# Nanobody design against a Methylobacterium DUF6894 family protein

The target, a DUF6894 family protein from an unclassified Methylobacterium: MRYFFDVHAGSLSDWDDVGIFVKDLDDAVSHATYMLAVVLGDIDRLGGDRHAVIMIRDSSGIPIATVKGHGREEPRVIFSLRR

The starting nanobody (VHH), numbered sequentially along the chain: QVQLVESGGGLVQAGGSLRLSCAASGNIGRYSYWGWYRQTPGSQRELVATIPDPNLNSAGNTNYVDSVKGRFTISGDNAKNTVYLQMSSLKPEDTAVYYCNLTALGPVTFRLKSYWGQGTQVTVSS

Predicted structure:
Amino acid sequence: MRYFFDVHAGSLSDWDDVGIFVKDLDDAVSHATYMLAVVLGDIDRLGGDRHAVIMIRDSSGIPIATVKGHGREEPRVIFSLRR
Amino acid sequence: QVQLVESGGGLVQAGGSLRLSCAASGNIGRYSYWGWYRQTPGSQRELVATIPDPNLNSAGNTNYVDSVKGRFTISGDNAKNTVYLQMSSLKPEDTAVYYCNLTALGPVTFRLKSYWGQGTQVTVSS
């Protein structure tokens, strides 16, 4: 299944128009968690606050989960519930 | 800029084996996600196998299309920026052009970028 991974870090917002094919949503979350570690490491190197969010969108472009990083805490995963 | 070079394609009889290689040159960025795809004339490119970042290599995160499970194995070599597709028990329906894909975070942005090789022909005769 194809998922899209948008990155929000401070004033930066990067929209993903490529996407990655993964097995399922659990794999998408694992992928986003690895991306988050890379993004937080870059923010550290640039002297910024360790804050970033990866938004996971499904193949239709609908947000379905977010992975949030703050400081040195474990990443938090939040699943989007729609009406 | 990243360039991908595939190799290892060719003609093989049914039941035989081939090993495809895909080597990246240039700066592949920070995080990467690799895949093999295949295409026959008149069809869209089909996913064959994927492996997340070879530097974080984990056997539990590889993916395969059902038609190749148990026959094909994707692997990586972090020191060479290279991924492989070991193809065994080849069938005529595996005949296709095989493409390597790399999707990675670029060196400057947090936006994914996708790179493709030129493809290597695999032909399986009966």

All structures and binding effects here are computed predictions that only experiments could confirm.

## Trial 1

Does Y33D hurt the starting design's binding?

Yes, it is predicted to hurt badly. The binder's Tyr33, in CDR1, rests against the target's Ile20, Val22 and His31, and with aspartate there is no reliable bound pose. A short, charged side chain is probably a poor cover for this largely nonpolar patch. The starting design remains the reference, the best design so far.

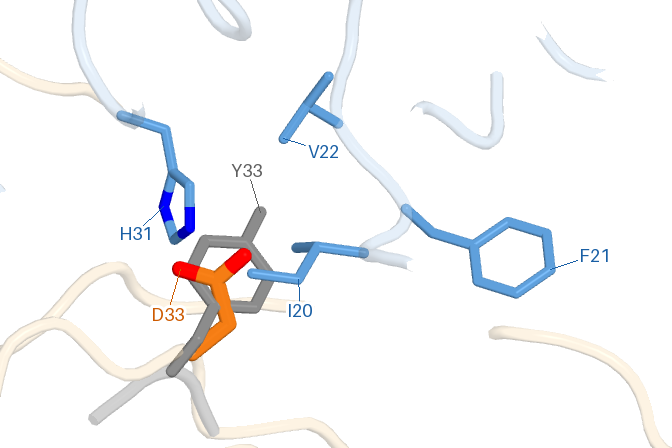
Y33D, with the variant laid onto the earlier pose, showing the old side chain in gray, the new one in orange and the target's Ile20, Phe21, Val22 and His31 in blue. Dashes in these pictures mark polar contacts in a single prediction; some don't hold up in repeat predictions, and the text doesn't count them.

## Trial 2

Is binding up, down or flat after Y31V?

Down, by prediction. The binder's Tyr31, in CDR1, lies along a target helix, touching His31, Tyr34, Met35 and Val38 and hydrogen bonding to His31. The valine variant finds no convincing pose, plausibly because valine has neither the reach nor the hydroxyl. The reference stands.

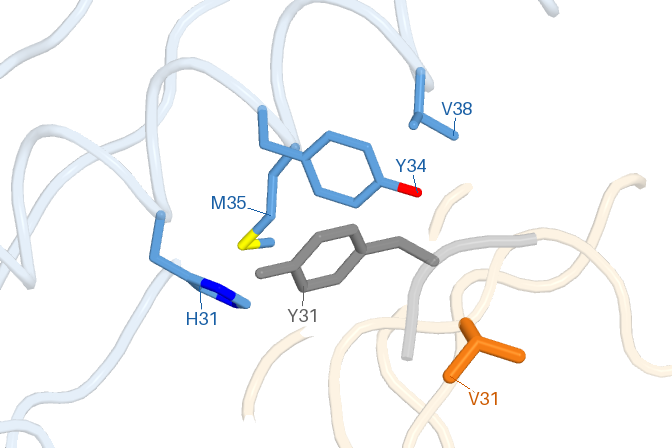
Y31V beside the target's His31, Tyr34, Met35 and Val38.

## Trial 3

Are Y33A and L112P together likely to hurt the interaction?

Yes, the predicted loss is large. Alanine removes the ring that meets the target's Ile20, Val22 and His31. Proline replaces a CDR3 leucine nestled among the target's Phe5, Asp16, Ile20 and Met35, and also restricts the backbone. No dependable pose emerges, and either change could be responsible. Both are dropped.

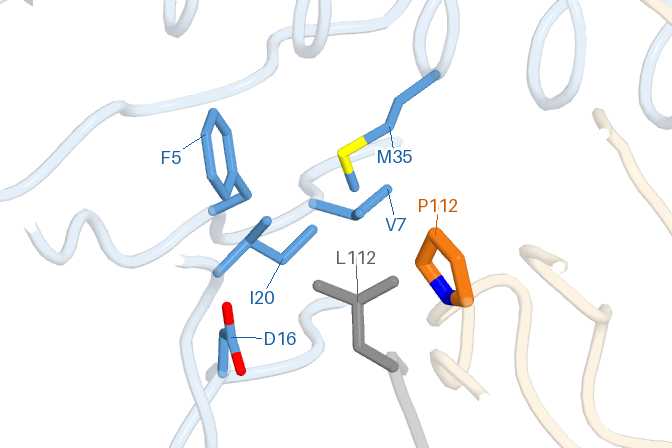
L112P among the target's Phe5, Val7, Asp16, Ile20 and Met35.

## Trial 4

Say we put R30V into the binder: gain, loss or no real change?

A large predicted loss. Arg30 in CDR1 lies against the target's Asp42 and forms a salt bridge with it. Valine is too short and carries no charge, and the variant cannot be placed with confidence, which suggests that the charge pair helps anchor the binder. Arg30 stays.

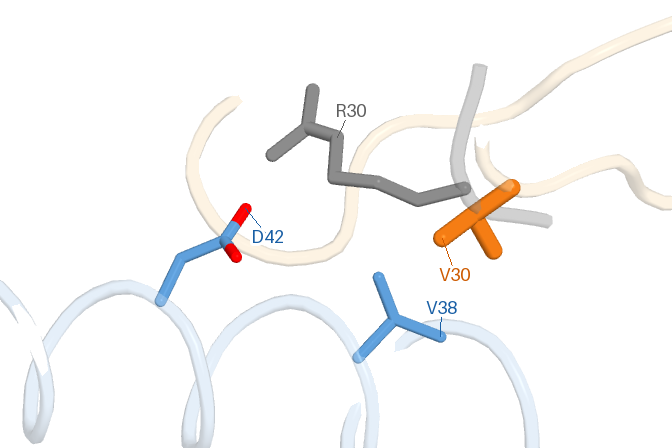
R30V, with the variant laid onto the earlier pose, near the target's Val38 and Asp42.

## Trial 5

Does A104S make the binder stick better?

No, predicted binding stays roughly where it was. Neither alanine nor serine at this CDR3 position keeps a steady contact with the target, so the added hydroxyl apparently has little to offer or disturb. The reference keeps alanine.

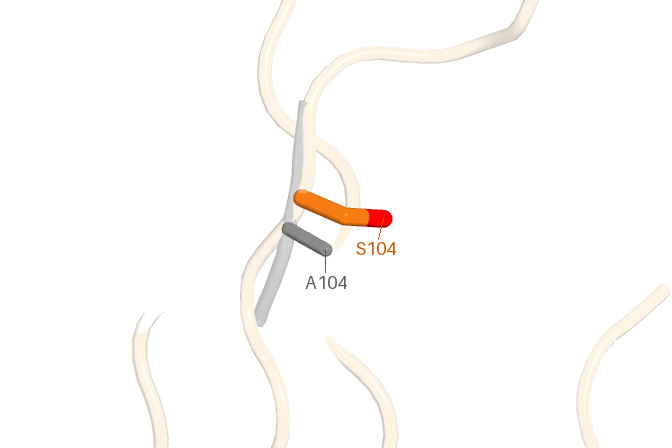
A104S, with no target residue close enough to draw.

## Trial 6

Do Y31F and Y33F together hurt binding?

Yes, modelled binding weakens. Both CDR1 rings remain but lose their hydroxyls, including the one on Tyr31 that can hydrogen bond to the target's His31. The pose becomes uncertain, so ring packing alone seems insufficient at one or both positions. Neither change is kept.

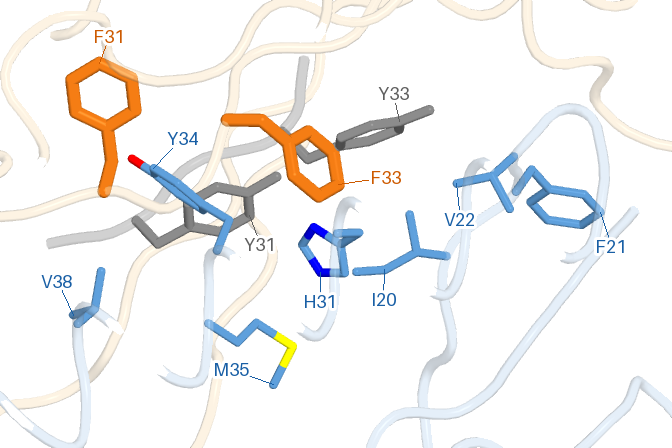
Y31F and Y33F with the target's Ile20, Phe21, Val22, His31, Tyr34, Met35 and Val38.

## Trial 7

After F110M, does binding go up, go down or stay flat?

It is predicted to go down. Phe110 in CDR3 sits between the target's strand residues Val7, Leu12 and Asp14 and helix residues Val39 and Asp42, while its backbone hydrogen bonds to Asp14. Methionine yields no trustworthy pose. Although nonpolar, its flexible chain probably fills this space less well than a rigid ring. Phe110 stays.

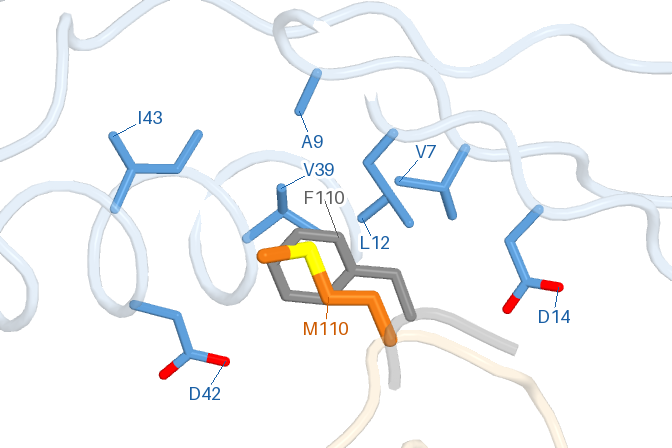
F110M among the target's Val7, Ala9, Leu12, Asp14, Val39, Asp42 and Ile43.

## Trial 8

Is V108G likely to hurt the interaction with the target?

No, it is predicted to help. Neither residue at this CDR3 position touches the target consistently, and the only shift is that the binder's Tyr33 loses contact with the target's Val22. The contacts do not explain the gain, though glycine may let the loop bend more comfortably. The V108G variant becomes the reference.

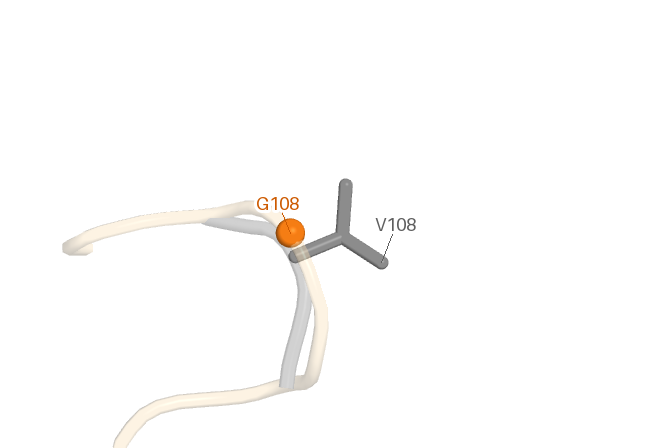
V108G, with no target residue near enough to show.

## Trial 9

Suppose we introduce Y33Q and L112M: is that a gain, a loss or no real change?

A predicted loss. Gln33 keeps the target's Ile20 and hydrogen bonds to the Phe21 backbone, but gives up His31. Met112 retains the target's Asp16, Ile20 and Met35 but misses Phe5. Elsewhere, the binder's Leu47 reaches Phe21, while its Tyr31 leaves Val38. The new contacts apparently do not repay the lost packing, and the pair is set aside.

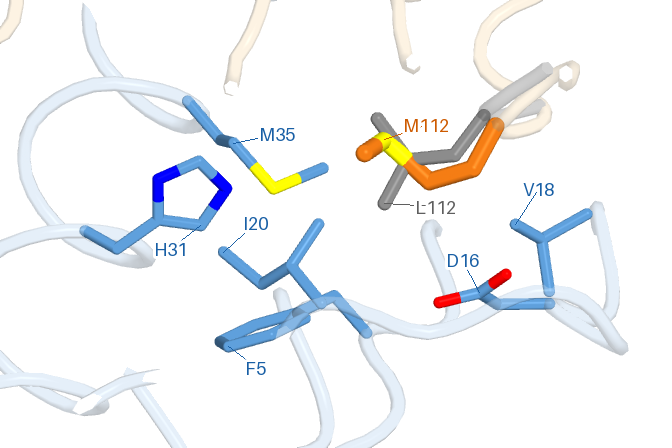
L112M near the target's Phe5, Asp16, Val18, Ile20, His31 and Met35.

## Trial 10

Do R111K and L112Y make the binder hold the target better?

No, computed binding is worse. In CDR3, Lys111 still touches the target's Asp14 and bonds to it through its own backbone, but loses arginine's hydrogen bond to the Trp15 backbone. Tyr112 keeps the target's Ile20 and Met35, trading Phe5 and Asp16 for Val18 and a hydrogen bond to His31. The larger ring may fit poorly, or the arginine may be missed. Both changes are discarded.

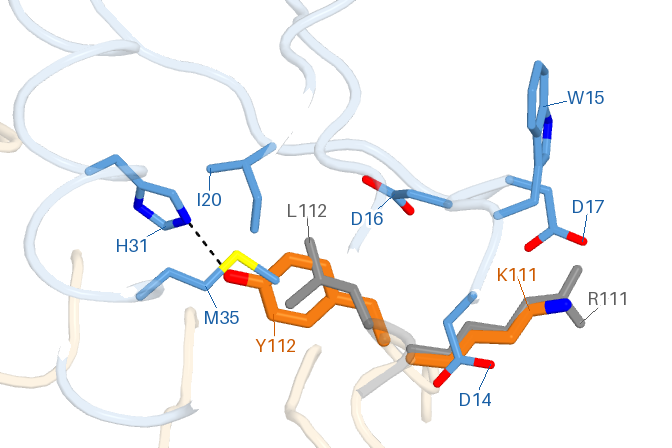
L112Y and R111K with the target's Asp14, Trp15, Asp16, Asp17, Ile20, His31 and Met35.

## Trial 11

Does L56N hurt binding?

No, the prediction is that it helps. Leu56 in CDR2 leans on the target's Tyr34, whereas asparagine only grazes it. The binder's Arg30 also comes near the target's Arg45, a like charge. Neither shift explains the gain, although a small polar residue may suit this loop better. L56N joins V108G in the reference.

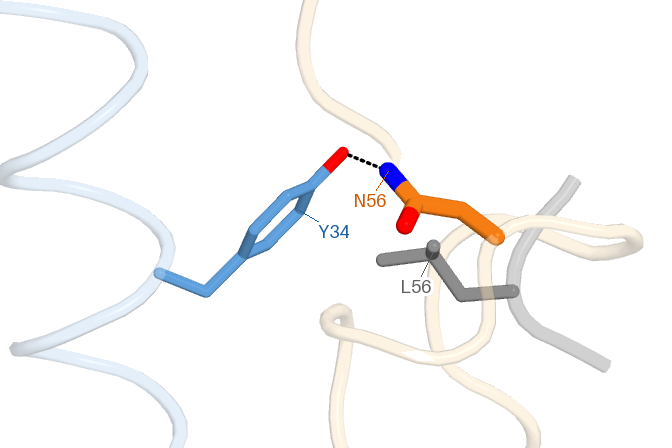
L56N beside the target's Tyr34.

## Trial 12

With Y31F and Y33Q, is binding up, down or flat?

Down, in the prediction. In the current reference, Tyr31 touches the target's Ile20, Tyr34, Met35 and Val38, but Phe31 makes only a backbone hydrogen bond to Tyr34. Gln33 retains the target's Ile20 and the bond to the Phe21 backbone, yet loses His31. The binder's Asn56 gains contact with Tyr34 and its Asn61 bonds to the target's Asp27, apparently too little to replace the CDR1 packing. The reference holds.

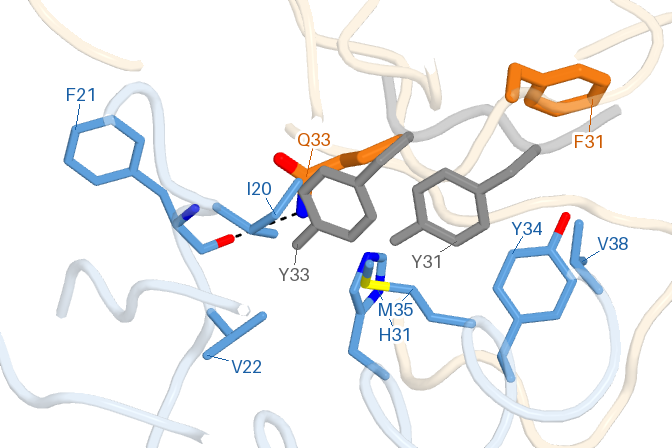
Y33Q and Y31F near the target's Ile20, Phe21, Val22, His31, Tyr34, Met35 and Val38.

## Trial 13

Would P52F and L105Y be likely to hurt the interaction?

No, together they are expected to strengthen it. In CDR2, Pro52 touches the target's His31, while Phe52 spans both His31 and Tyr34. In CDR3, Tyr105 settles onto the target's Met35 and Val38, which leucine only brushes. The binder's Pro54 now meets Tyr34, while its Asp53 and Ala59 withdraw, costing Asp53 a hydrogen bond. Broader aromatic coverage of the helix is a plausible reason, though neither change can be credited alone. Both enter the reference.

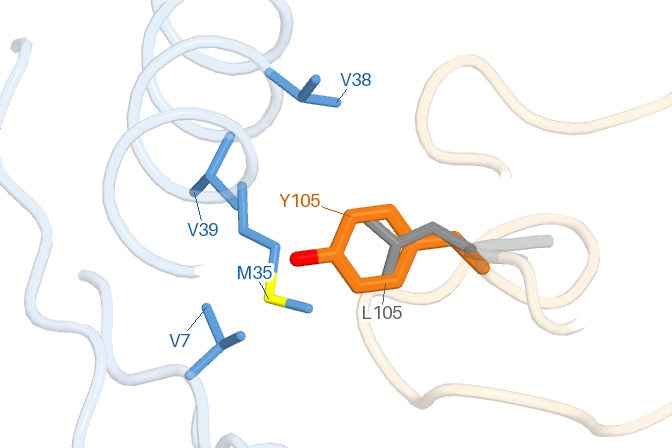
L105Y with the target's Val7, Met35, Val38 and Val39.

## Trial 14

Say we make Y33Q on its own: gain, loss or no real change?

A large loss in predicted binding. Tyr33 now covers the target's Ile20, Phe21 and His31 and hydrogen bonds to the Phe21 backbone. Glutamine makes only glancing contact with Ile20 and His31. The binder's Leu112 picks up Ile20, but its Pro54 leaves the target's Tyr34. As with aspartate, a polar side chain seems unable to stand in for the ring. Tyr33 stays.

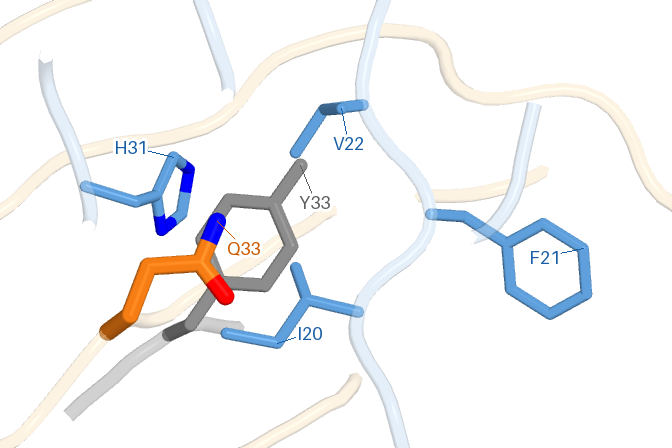
Y33Q beside the target's Ile20, Phe21, Val22 and His31.

## Trial 15

Does N56R make the binder stick better?

No, it makes predicted binding worse. Asn56 has no lasting target contact in this reference, whereas arginine reaches the target's Tyr34. The binder's Phe110 gains packing with Asp14, but its Pro54 loses Tyr34 and its framework Tyr37 loses the target's Phe21. Both leucine and arginine rest on Tyr34 and fare worse than asparagine, so bulk here may disturb better contacts. Asn56 is retained.

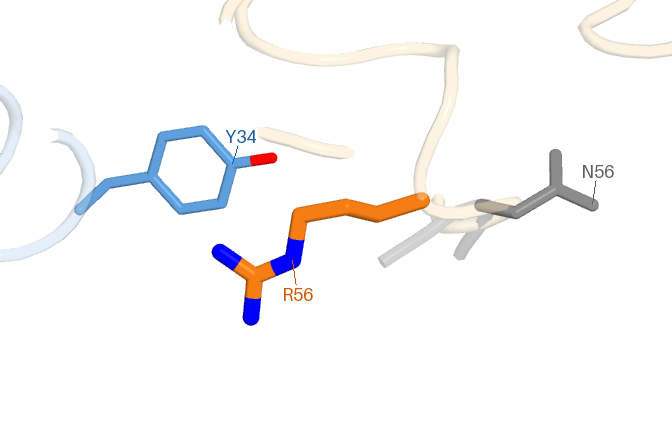
N56R beside the target's Tyr34, with the old binder laid onto the new pose.

## Trial 16

Do Y31L and P107A together hurt binding?

Yes, the computed drop is large. Leu31 keeps the target's Tyr34 and Met35 and adds Val38, but cannot make tyrosine's hydrogen bond to His31. Position 107 in CDR3 has no steady target contact with either residue. Still, that loop loosens: Tyr105 loses the target's Val38, Leu112 loses Met35, and Phe110 loses its backbone bond to Asp14. This trial cannot apportion the damage, and neither change is adopted.

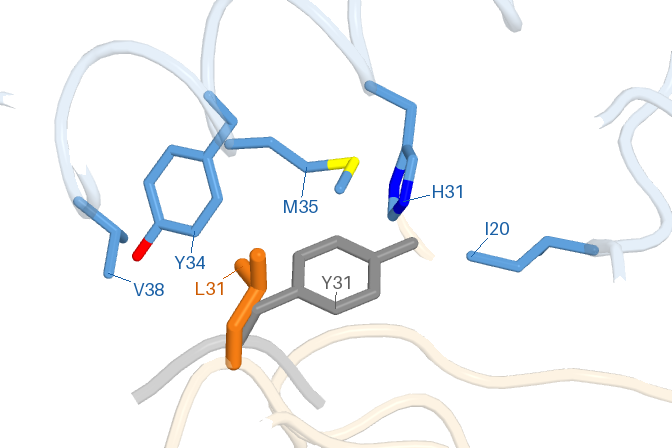
Y31L near the target's Ile20, His31, Tyr34, Met35 and Val38.

## Trial 17

Is binding up, down or flat with Y31L alone?

Sharply down, by prediction. Tyr31 hydrogen bonds to the target's His31 and rests on Tyr34 and Met35, whereas the leucine variant has no well-defined pose. Together with the valine result, this suggests that a nonpolar side chain is not enough, and that the ring, the hydroxyl or both matter. The reference is unchanged.

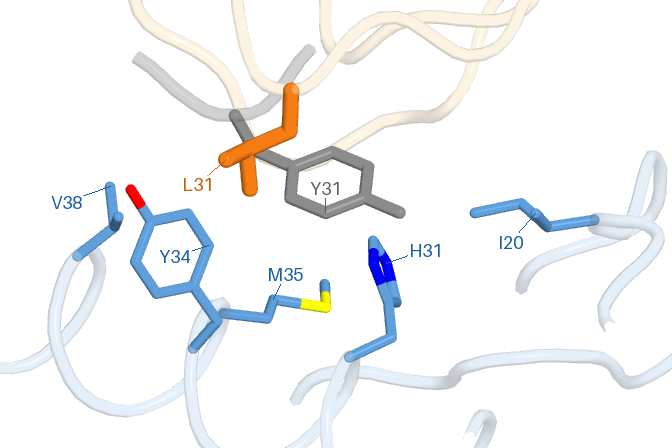
Y31L with the target's Ile20, His31, Tyr34, Met35 and Val38.

## Trial 18

Is P107A alone likely to hurt the interaction?

Yes, it is predicted to hurt a great deal. Neither proline nor alanine holds a contact with the target, so the contacts offer no explanation. Proline restricts backbone rotation and may hold CDR3 in a shape that presents its other residues well. Pro107 stays.

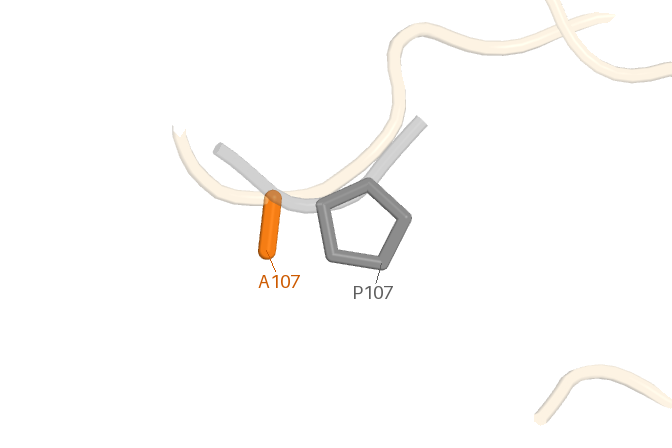
P107A, with no target residue close enough to draw.

## Trial 19

Suppose we make only L112M: gain, loss or no real change?

A predicted loss. Methionine touches the target's Asp16 and Met35 just as leucine does, and the binder's Arg30 moves away from the like-charged target Arg45. These contacts do not account for the decline, though branched leucine may fit more snugly. The reference keeps Leu112.

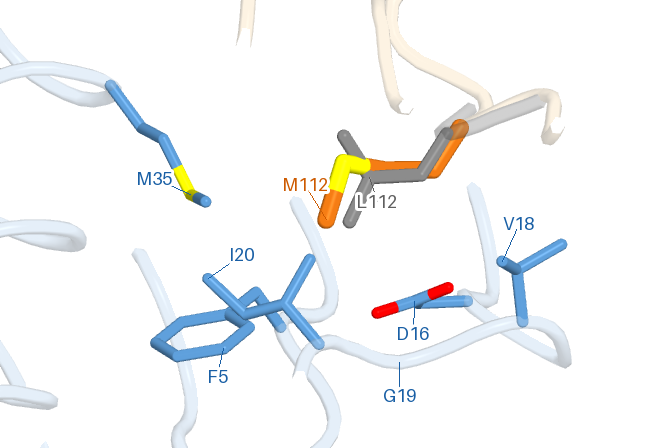
L112M among the target's Phe5, Asp16, Val18, Gly19, Ile20 and Met35.

## The best design and what the target wants

The best design comes from trial 13 and carries P52F, L56N, L105Y and V108G. It is predicted to bind far better than the starting design, with a confidently modelled interface.

Its sequence: QVQLVESGGGLVQAGGSLRLSCAASGNIGRYSYWGWYRQTPGSQRELVATIFDPNNNSAGNTNYVDSVKGRFTISGDNAKNTVYLQMSSLKPEDTAVYYCNLTAYGPGTFRLKSYWGQGTQVTVSS

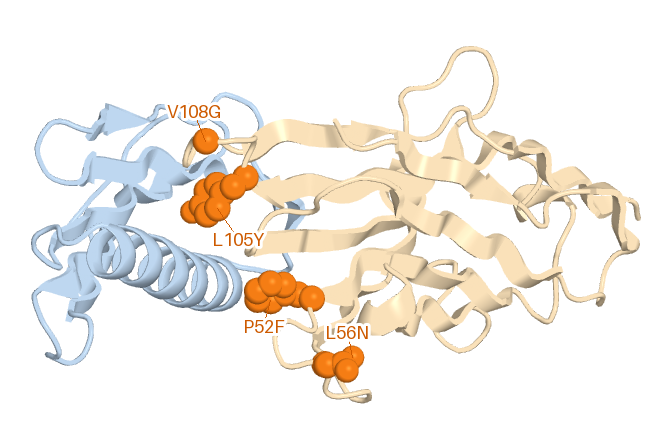
The whole final complex, with the target in pale blue, the binder in pale orange and the side chains that differ from the start as orange spheres.

The predictions favor aromatic coverage of the target's helix and neighboring strands. In CDR1, they favor Tyr31 against the target's Tyr34 and Met35, hydrogen bonded to His31, and Tyr33 across Ile20, Phe21 and His31, bonded to the Phe21 backbone. Beside them, Arg30 supplies a positive charge for the target's Asp42. The binder's Phe52 and Tyr105, tested only as a pair, extend the coverage of the helix, while its framework Tyr37 and Leu47 meet the target's Phe21.

In CDR3, the predictions favor Phe110 among the target's Val7, Leu12, Val39 and Asp42, and Leu112 against Asp16 and Met35. The binder's Arg111 bonds to the target's Trp15 backbone and forms a salt bridge with Asp17, though it is never changed alone. Positions without steady contacts matter too, with Pro107, Gly108 and a small polar Asn56 preferred, perhaps for loop shape.

The predictions argue against replacing either CDR1 tyrosine with a smaller residue, removing both of their hydroxyls, or swapping Arg30 for valine. They also disfavor methionine at 110 or 112, alanine at 107, and leucine or arginine at 56.